A histidine near the start of a helix stood at one end of the binding site on the target, a response regulator receiver domain-containing protein from Thiohalophilus. Beyond it lay tyrosines and leucines, bordered by charged residues and a proline-bearing loop.

Target sequence: MSRAQTNHQGTLLILEKDEHTAYLLDYLLSREGYSVISTTDCEIASQLLAKIPPTSMIFLDVAFCSDGQCRFMDTLRHIPAWRDTPVLLLAEHYTMEDVSNGLQAGANDYIVQPFHHAELLKQIKRYSLKLHHA

Starting binder sequence: SNREILERLLAEVERIREDARRKGQKSHEKLAAFIIRQLKFALAYAEKHGPVDDETVEIPLVLFDRLMRRARQ

Structure prediction before any mutation:
Amino acid sequence: MSRAQTNHQGTLLILEKDEHTAYLLDYLLSREGYSVISTTDCEIASQLLAKIPPTSMIFLDVAFCSDGQCRFMDTLRHIPAWRDTPVLLLAEHYTMEDVSNGLQAGANDYIVQPFHHAELLKQIKRYSLKLHHA
Amino acid sequence: SNREILERLLAEVERIREDARRKGQKSHEKLAAFIIRQLKFALAYAEKHGPVDDETVEIPLVLFDRLMRRARQ
Repeated sequence: MSRAQTNHQGTLLILEKDEHTAYLLDYLLSREGYSVISTTDCEIASQLLAKIPPTSMIFLDVAFCSDGQCRFMDTLRHIPAWRDTPVLLLAEHYTMEDVSNGLQAGANDYIVQPFHHAELLKQIKRYSLKLHHA
Repeated sequence: SNREILERLLAEVERIREDARRKGQKSHEKLAAFIIRQLKFALAYAEKHGPVDDETVEIPLVLFDRLMRRARQ
């Protein structure tokens, strides 16, 4: 019986300022079979873009899209290998201006916290299917 | 019932948050507040969408375990 894992759901990158949100996401996604790379530090996340292959999806805290700018998205979309990587924004009810900034910078969608775990998984499958069909 | 588990856990975590607030334990208070938000959301979701499944209970329990581990620090 082979111990090698030949089919996992892929690798996901999480850039999330709140360590507790990051912990919850890591738990949920890892349980579903994803490999998770998580950081609370935008500089570390930006450095990873040069060091690892594109992940299947990125979760981006809208806190990194404040003040009318979304530097992480700008960096991401200027790297050819990462240009088409789906990005889901992690929002709070009161952060809709930051969501707008992130969407205009090229993020694909958003999810508002708190969320039911089924809604998170539905969003992931939605964008995973789009990648396979594109 | 799974709803009763969530309700009891919410009461316990609310007590922990208040104790942390009184003691000035800001990091502990923040984690407790995060868990309270998850629990309140889960209970509100159940009101709209029916019975609480085991996974909905498991998530706050995992977070509660994290809270209790940090309390020993």

The 73-residue minibinder faced this site with its second and third helices. Every structure here was computed, and each change in binding reflects how a predictive model judged that variant's interface, with nothing measured. Each round mutated the baseline, the best binder up to that point.

In the first round, A33->S left predicted binding about the same. Neither side chain at this helix 2 position made steady contact with the target, so the added hydroxyl had no partner there. The baseline kept alanine.

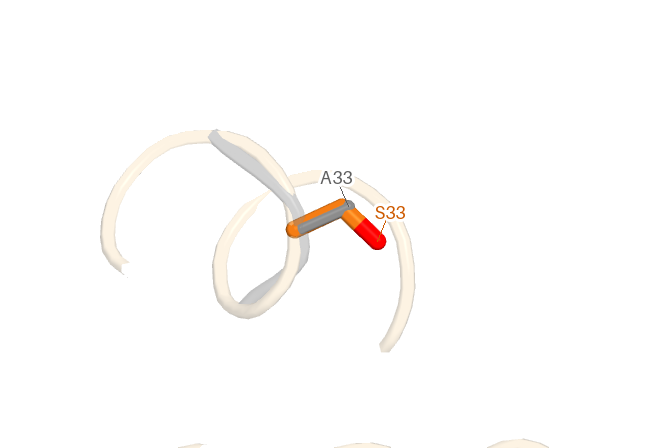
A33->S, with no target residue close enough to draw; close-ups show old side chains in gray, new ones in orange and target residues in blue. The close-ups each come from a single predicted structure, whose polar contacts are dashed; only those that persist from model to model count as bonds in the text.

With R37->Y + E55->R + T56->S + R66->H, predicted binding was weaker, and the set was dropped. On helix 3, R55 traded a salt bridge with the target's R31 for one with its E32, leaving like charges close together. H66 still lay against target Y23 but lost the salt bridge to E19. Either change might have outweighed the packing Y37 gained on target P114, while S56 preserved a hydrogen bond to target H116.

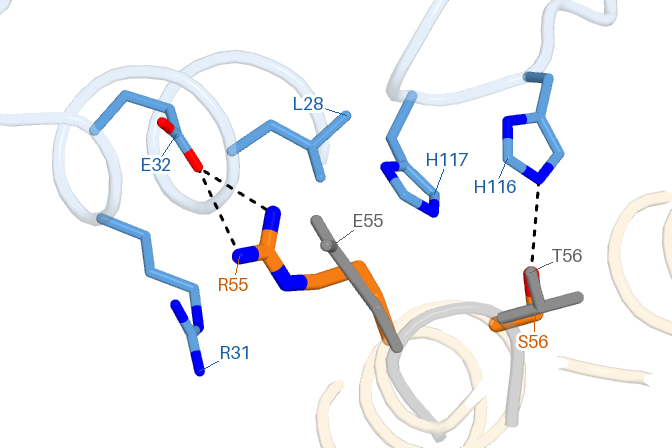
E55->R and T56->S near target R31, E32, H116 and H117.

L31->I + Q38->D + I59->K + R66->P brought a large predicted loss, with no reliable placement of the binder. I59 had rested on the target's L28 and H117, a partly nonpolar spot ill suited to lysine, and proline could have distorted helix 3. Neither explanation was tested alone.

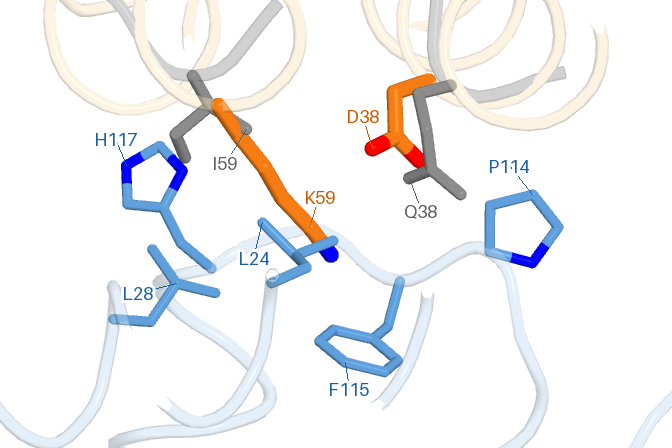
I59->K and Q38->D overlaid on the baseline pose, near target L24, L28, P114 and H117.

A71->V made the modelled interaction stronger and entered the baseline. Neither residue, near the end of helix 3, steadily touched the target, so the contacts did not explain the gain.

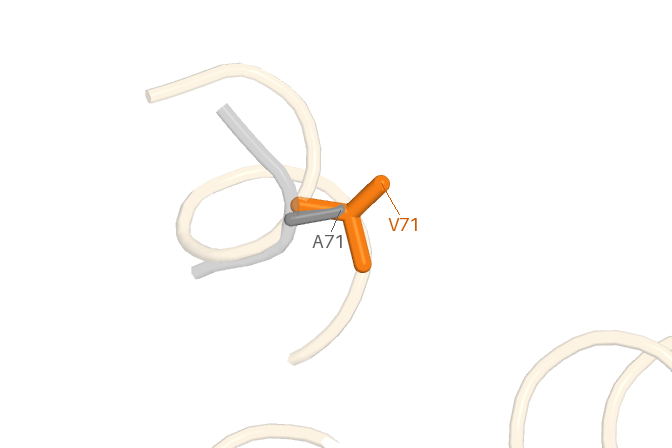
A71->V, with no target residue close enough to draw.

L31->F + F41->H + Y45->D + E58->A was computed to be strongly unfavorable. F31 still met the target's H20, but F41 had covered the target loop from P114 to H116, and histidine reached only P114. A58 gave up a hydrogen bond to target Y27 and a salt bridge to R31, and the binder's R66 lost target E19. New hydrogen bonds from H41 and D45 to the loop evidently did not compensate.

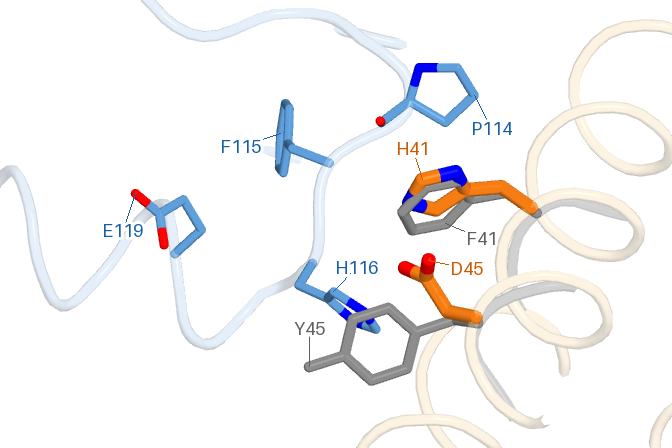
F41->H and Y45->D beside target P114, F115 and H116.

Predicted binding was far weaker after F34->G + F41->L + E55->H + V62->I, and the model found no convincing pose. Glycine removed the ring that had covered the target's H20, T21 and L24, while leucine replaced the ring on the loop. Losing both surfaces was a plausible cause, though the helix 3 mutations may have contributed.

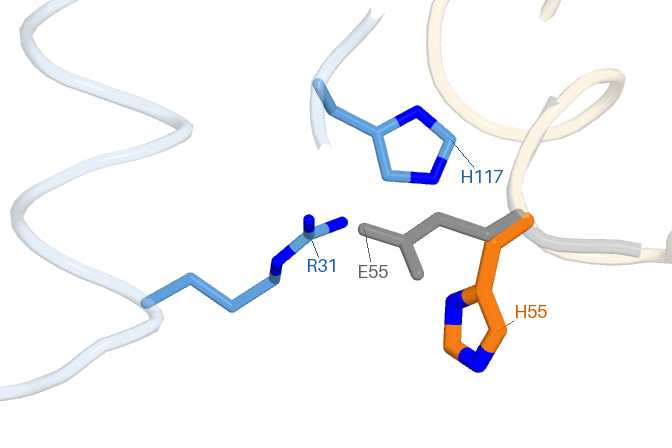
E55->H overlaid on the baseline pose, near target R31 and H117.

E55->D had essentially no predicted effect and was not kept. The shorter acid still paired with the target's R31 and touched H117. Glutamate's hydrogen bond to H117 and its packing against R31 therefore seemed dispensable.

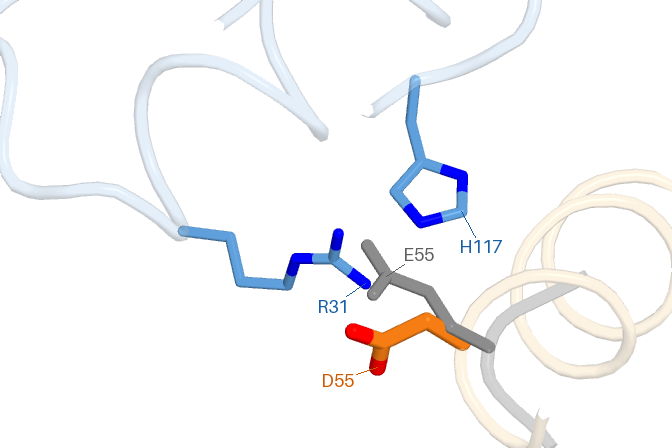
E55->D beside target R31 and H117.

The predicted effect of F34->M was negative. Methionine retained the target's H20 and T21 but no longer reached L24, which the binder's I59 and L63 now touched instead. L63 also left target Y23, and E55 lost its salt bridge. A broad, rigid ring apparently filled this patch better than a flexible chain, and F34 stayed.

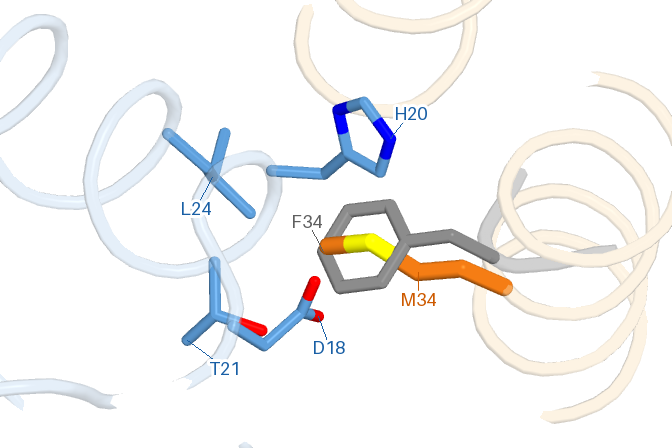
F34->M near target D18, H20, T21 and L24.

For Y45->K + E55->R + V62->Q + R66->L, the predicted loss was large, and no dependable pose emerged. The mutations took away the ring lying on the target's H116, put a polar group where valine had met Y27, and removed the charges paired with R31 and E19. Their separate costs could not be resolved.

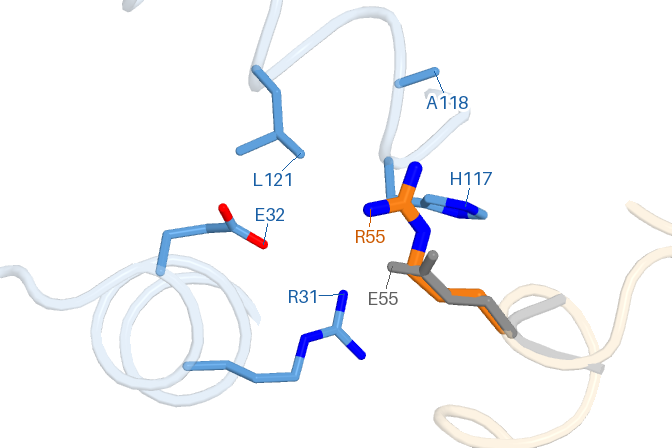
E55->R overlaid on the baseline pose, near target R31, E32 and H117.

Q38->N + K40->E + I59->E + L61->N also left the modelled interaction much weaker, with the binder's placement uncertain. Q38 had only grazed the target, and K40 and L61 had no steady contact with it. That made the charge introduced against target L28 at position 59 a natural suspect, although losing L61 might have unsettled the binder's own fold.

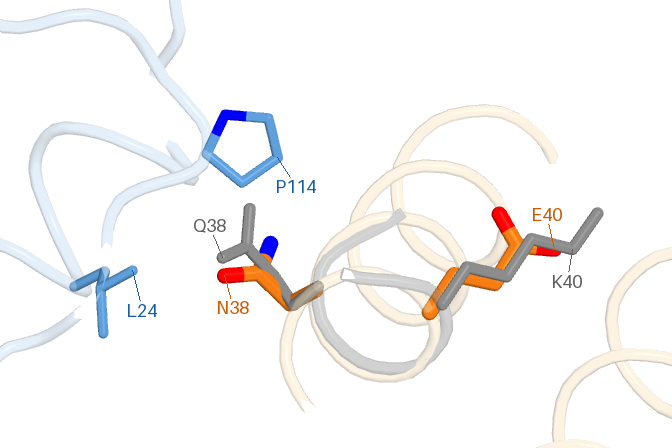
Q38->N and K40->E overlaid on the baseline pose, near target L24 and P114.

E55->K produced no appreciable change in predicted binding, so glutamate remained. Lysine kept contact with the target's H117 and switched its salt bridge from R31 to E32. Those opposite charges sit side by side, which probably let this position accept either sign. The result also made charge reversal at 55 a less likely explanation for the earlier losses.

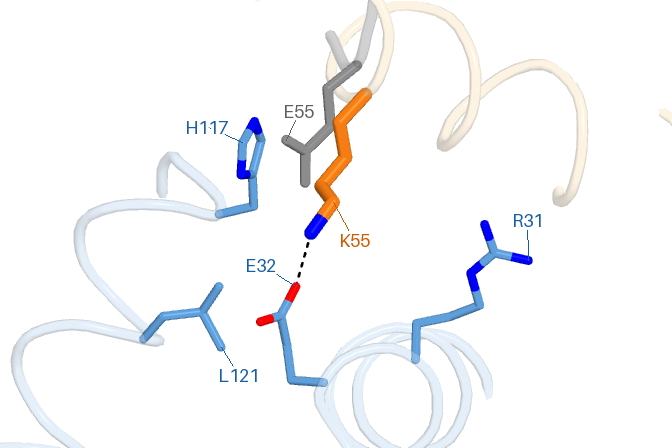
E55->K near target R31, E32 and H117.

K30->Y + L31->A + F34->W + D53->E gave a predicted gain and became the baseline. Where K30 had only brushed the target's H20, tyrosine packed against H20 and D18 and hydrogen-bonded to D18. W34 preserved the old ring's coverage of target H20, T21 and L24 and added a hydrogen bond to T21, as its indole NH allows. A31 largely withdrew from H20, perhaps making room, and E53 in the binder's loop made no steady contact. Elsewhere, R66 gained a hydrogen bond to target H20, while T56 lost its bond to target H116.

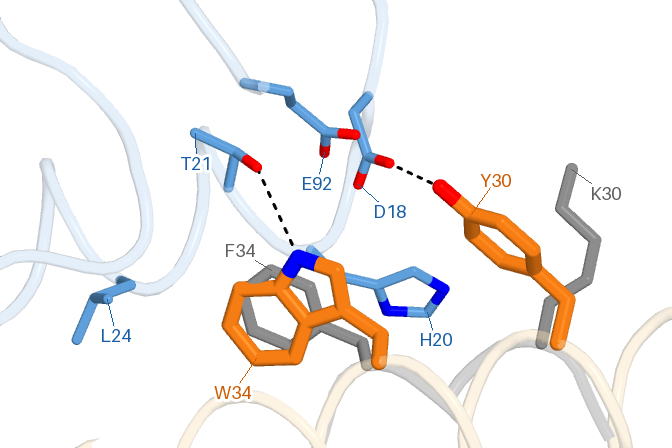
F34->W and K30->Y around target D18, H20, T21 and L24.

Y30->K + A31->L + A33->S + W34->F weakened predicted binding and was discarded. L31 returned to the target's H20, but the hydrogen bonds to D18 and T21 disappeared, as did the one from the binder's R66 to H20. Since E53 remained and A33->S had been neutral earlier, the previous gain probably came from positions 30, 31 and 34, in unknown shares.

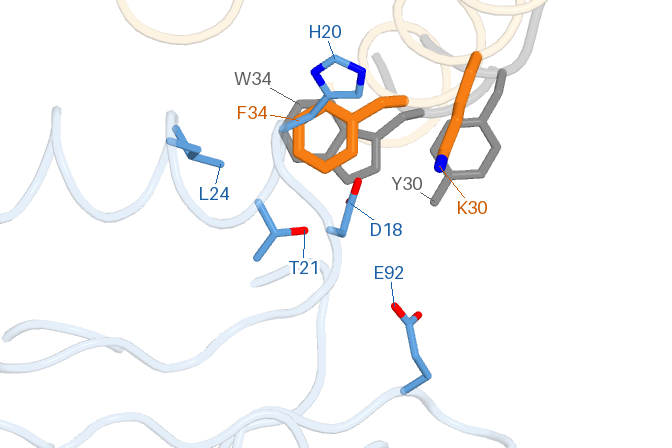
W34->F and Y30->K around target D18, H20, T21 and L24.

Y30->H + R37->Y + F41->V + I59->Q was computed to be highly unfavorable and yielded no trustworthy pose. In the baseline, Y30 had bonded to the target's D18, R37 had come to pair with E92, F41 had spanned the loop, and I59 had rested on L28. Disturbing all these places at once left no single culprit.

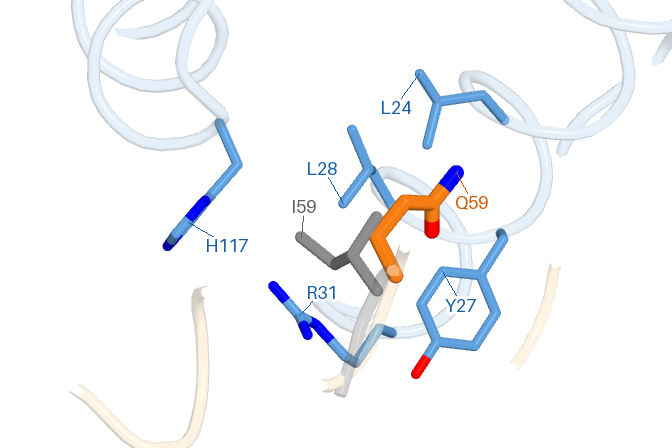
I59->Q overlaid on the baseline pose, near target L24, Y27, L28 and H117.

R66->A alone caused a large predicted loss. Alanine still touched the target's Y23 but gave up the salt bridge to E19 and both the hydrogen bond and packing with H20. A new bond from W34 to target D18 did not rescue it. Arginine's reach and charged, hydrogen-bonding tip appeared to be what mattered, which may partly explain the earlier losses involving position 66.

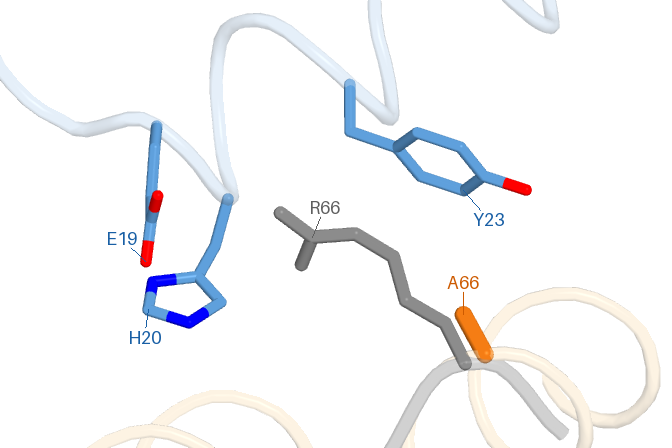
R66->A near target E19, H20 and Y23.

On this baseline, E55->D again left the modelled interaction about as it was, and was not adopted. Aspartate held the salt bridge to the target's R31, lost the packing against it and hydrogen-bonded to H117. Such details seemed to count for little here.

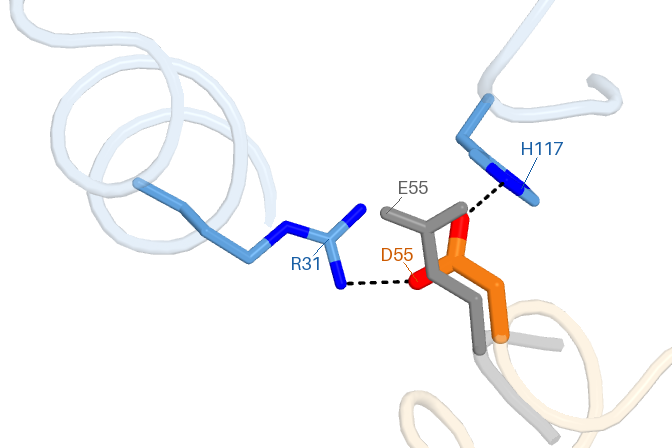
E55->D beside target R31 and H117.

The predicted effect of Q38->R + E58->D + L63->G + R70->V was strongly negative, and the binder could not be placed with confidence. Glycine removed the side chain resting on the target's Y23 and may have loosened helix 3, while valine could not replace R70's salt bridge to target E19. The shorter D58 might have struggled to reach target Y27, and R38 might have crowded target L24.

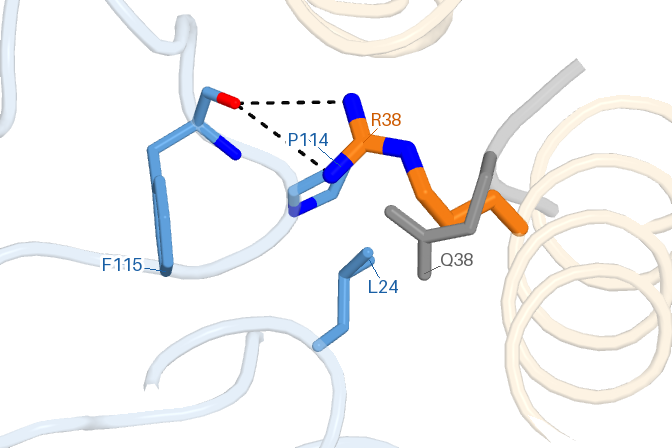
Q38->R overlaid on the baseline pose, near target L24, P114 and F115.

R37->M + F41->M + R66->M + R70->Y made predicted binding far weaker. M41 kept the contacts with the target loop, and M37 exchanged a salt bridge with target E92 for packing on P114. M66 retained only target Y23, and Y70 made no steady contact, leaving target E19 without its arginine partners. This echoed the alanine result at 66, although the other mutations could have added to the loss.

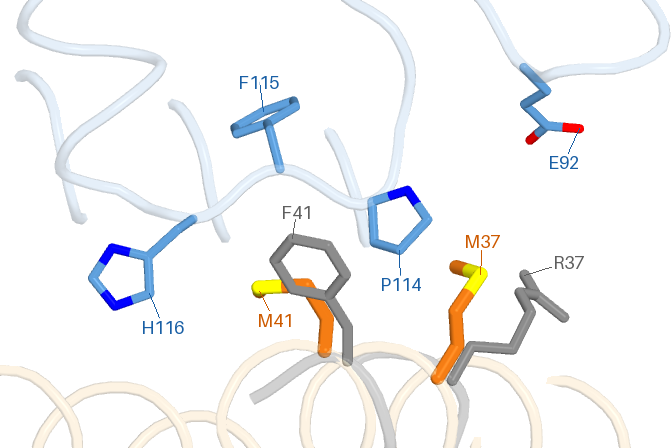
F41->M and R37->M near target E92, P114, F115 and H116.

The best design overall carried K30->Y + L31->A + F34->W + D53->E + A71->V. Its predicted binding was stronger than that of the starting binder, and its interface was modelled with confidence.

Final binder sequence: SNREILERLLAEVERIREDARRKGQKSHEYAAAWIIRQLKFALAYAEKHGPVEDETVEIPLVLFDRLMRRVRQ

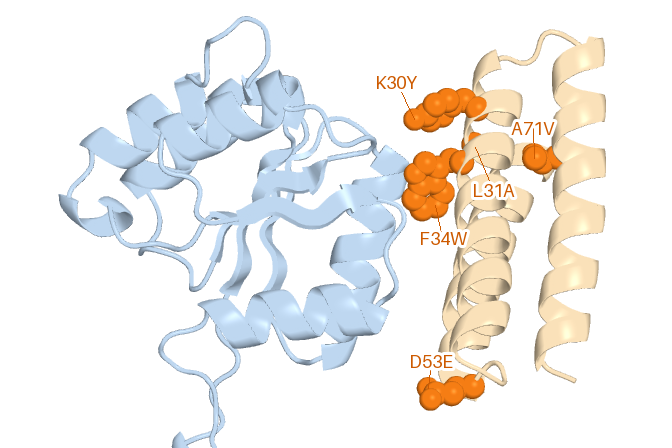
The final complex, with the target in pale blue, the binder in pale orange and side chains that differ from the start as orange spheres.

The predictions favored a binder that surrounded the target's H20. The clearest needs were arginine at binder position 66, reaching target E19 and H20, and an aromatic ring at 34, covering target H20, T21 and L24. Tryptophan there did best in combination with Y30, which bonded to target D18, and a small residue at 31. Valine at 71 was favored for reasons the contacts did not reveal.

Evidence from combined mutations, and thus less certain, supported keeping the binder's F41 and Y45 on the target's P114 to H116 loop, and nonpolar I59, V62 and L63 against target L28, Y27 and Y23. The same held for the binder's R37, E58 and R70, paired with target E92, R31 and E19 respectively. Position 55 accepted either acid or lysine. The changes the predictions argued against were removing the arginine at 66, giving up the ring at 34 and, more tentatively, placing polar or charged groups at 59 or glycine or proline within the contacting helices.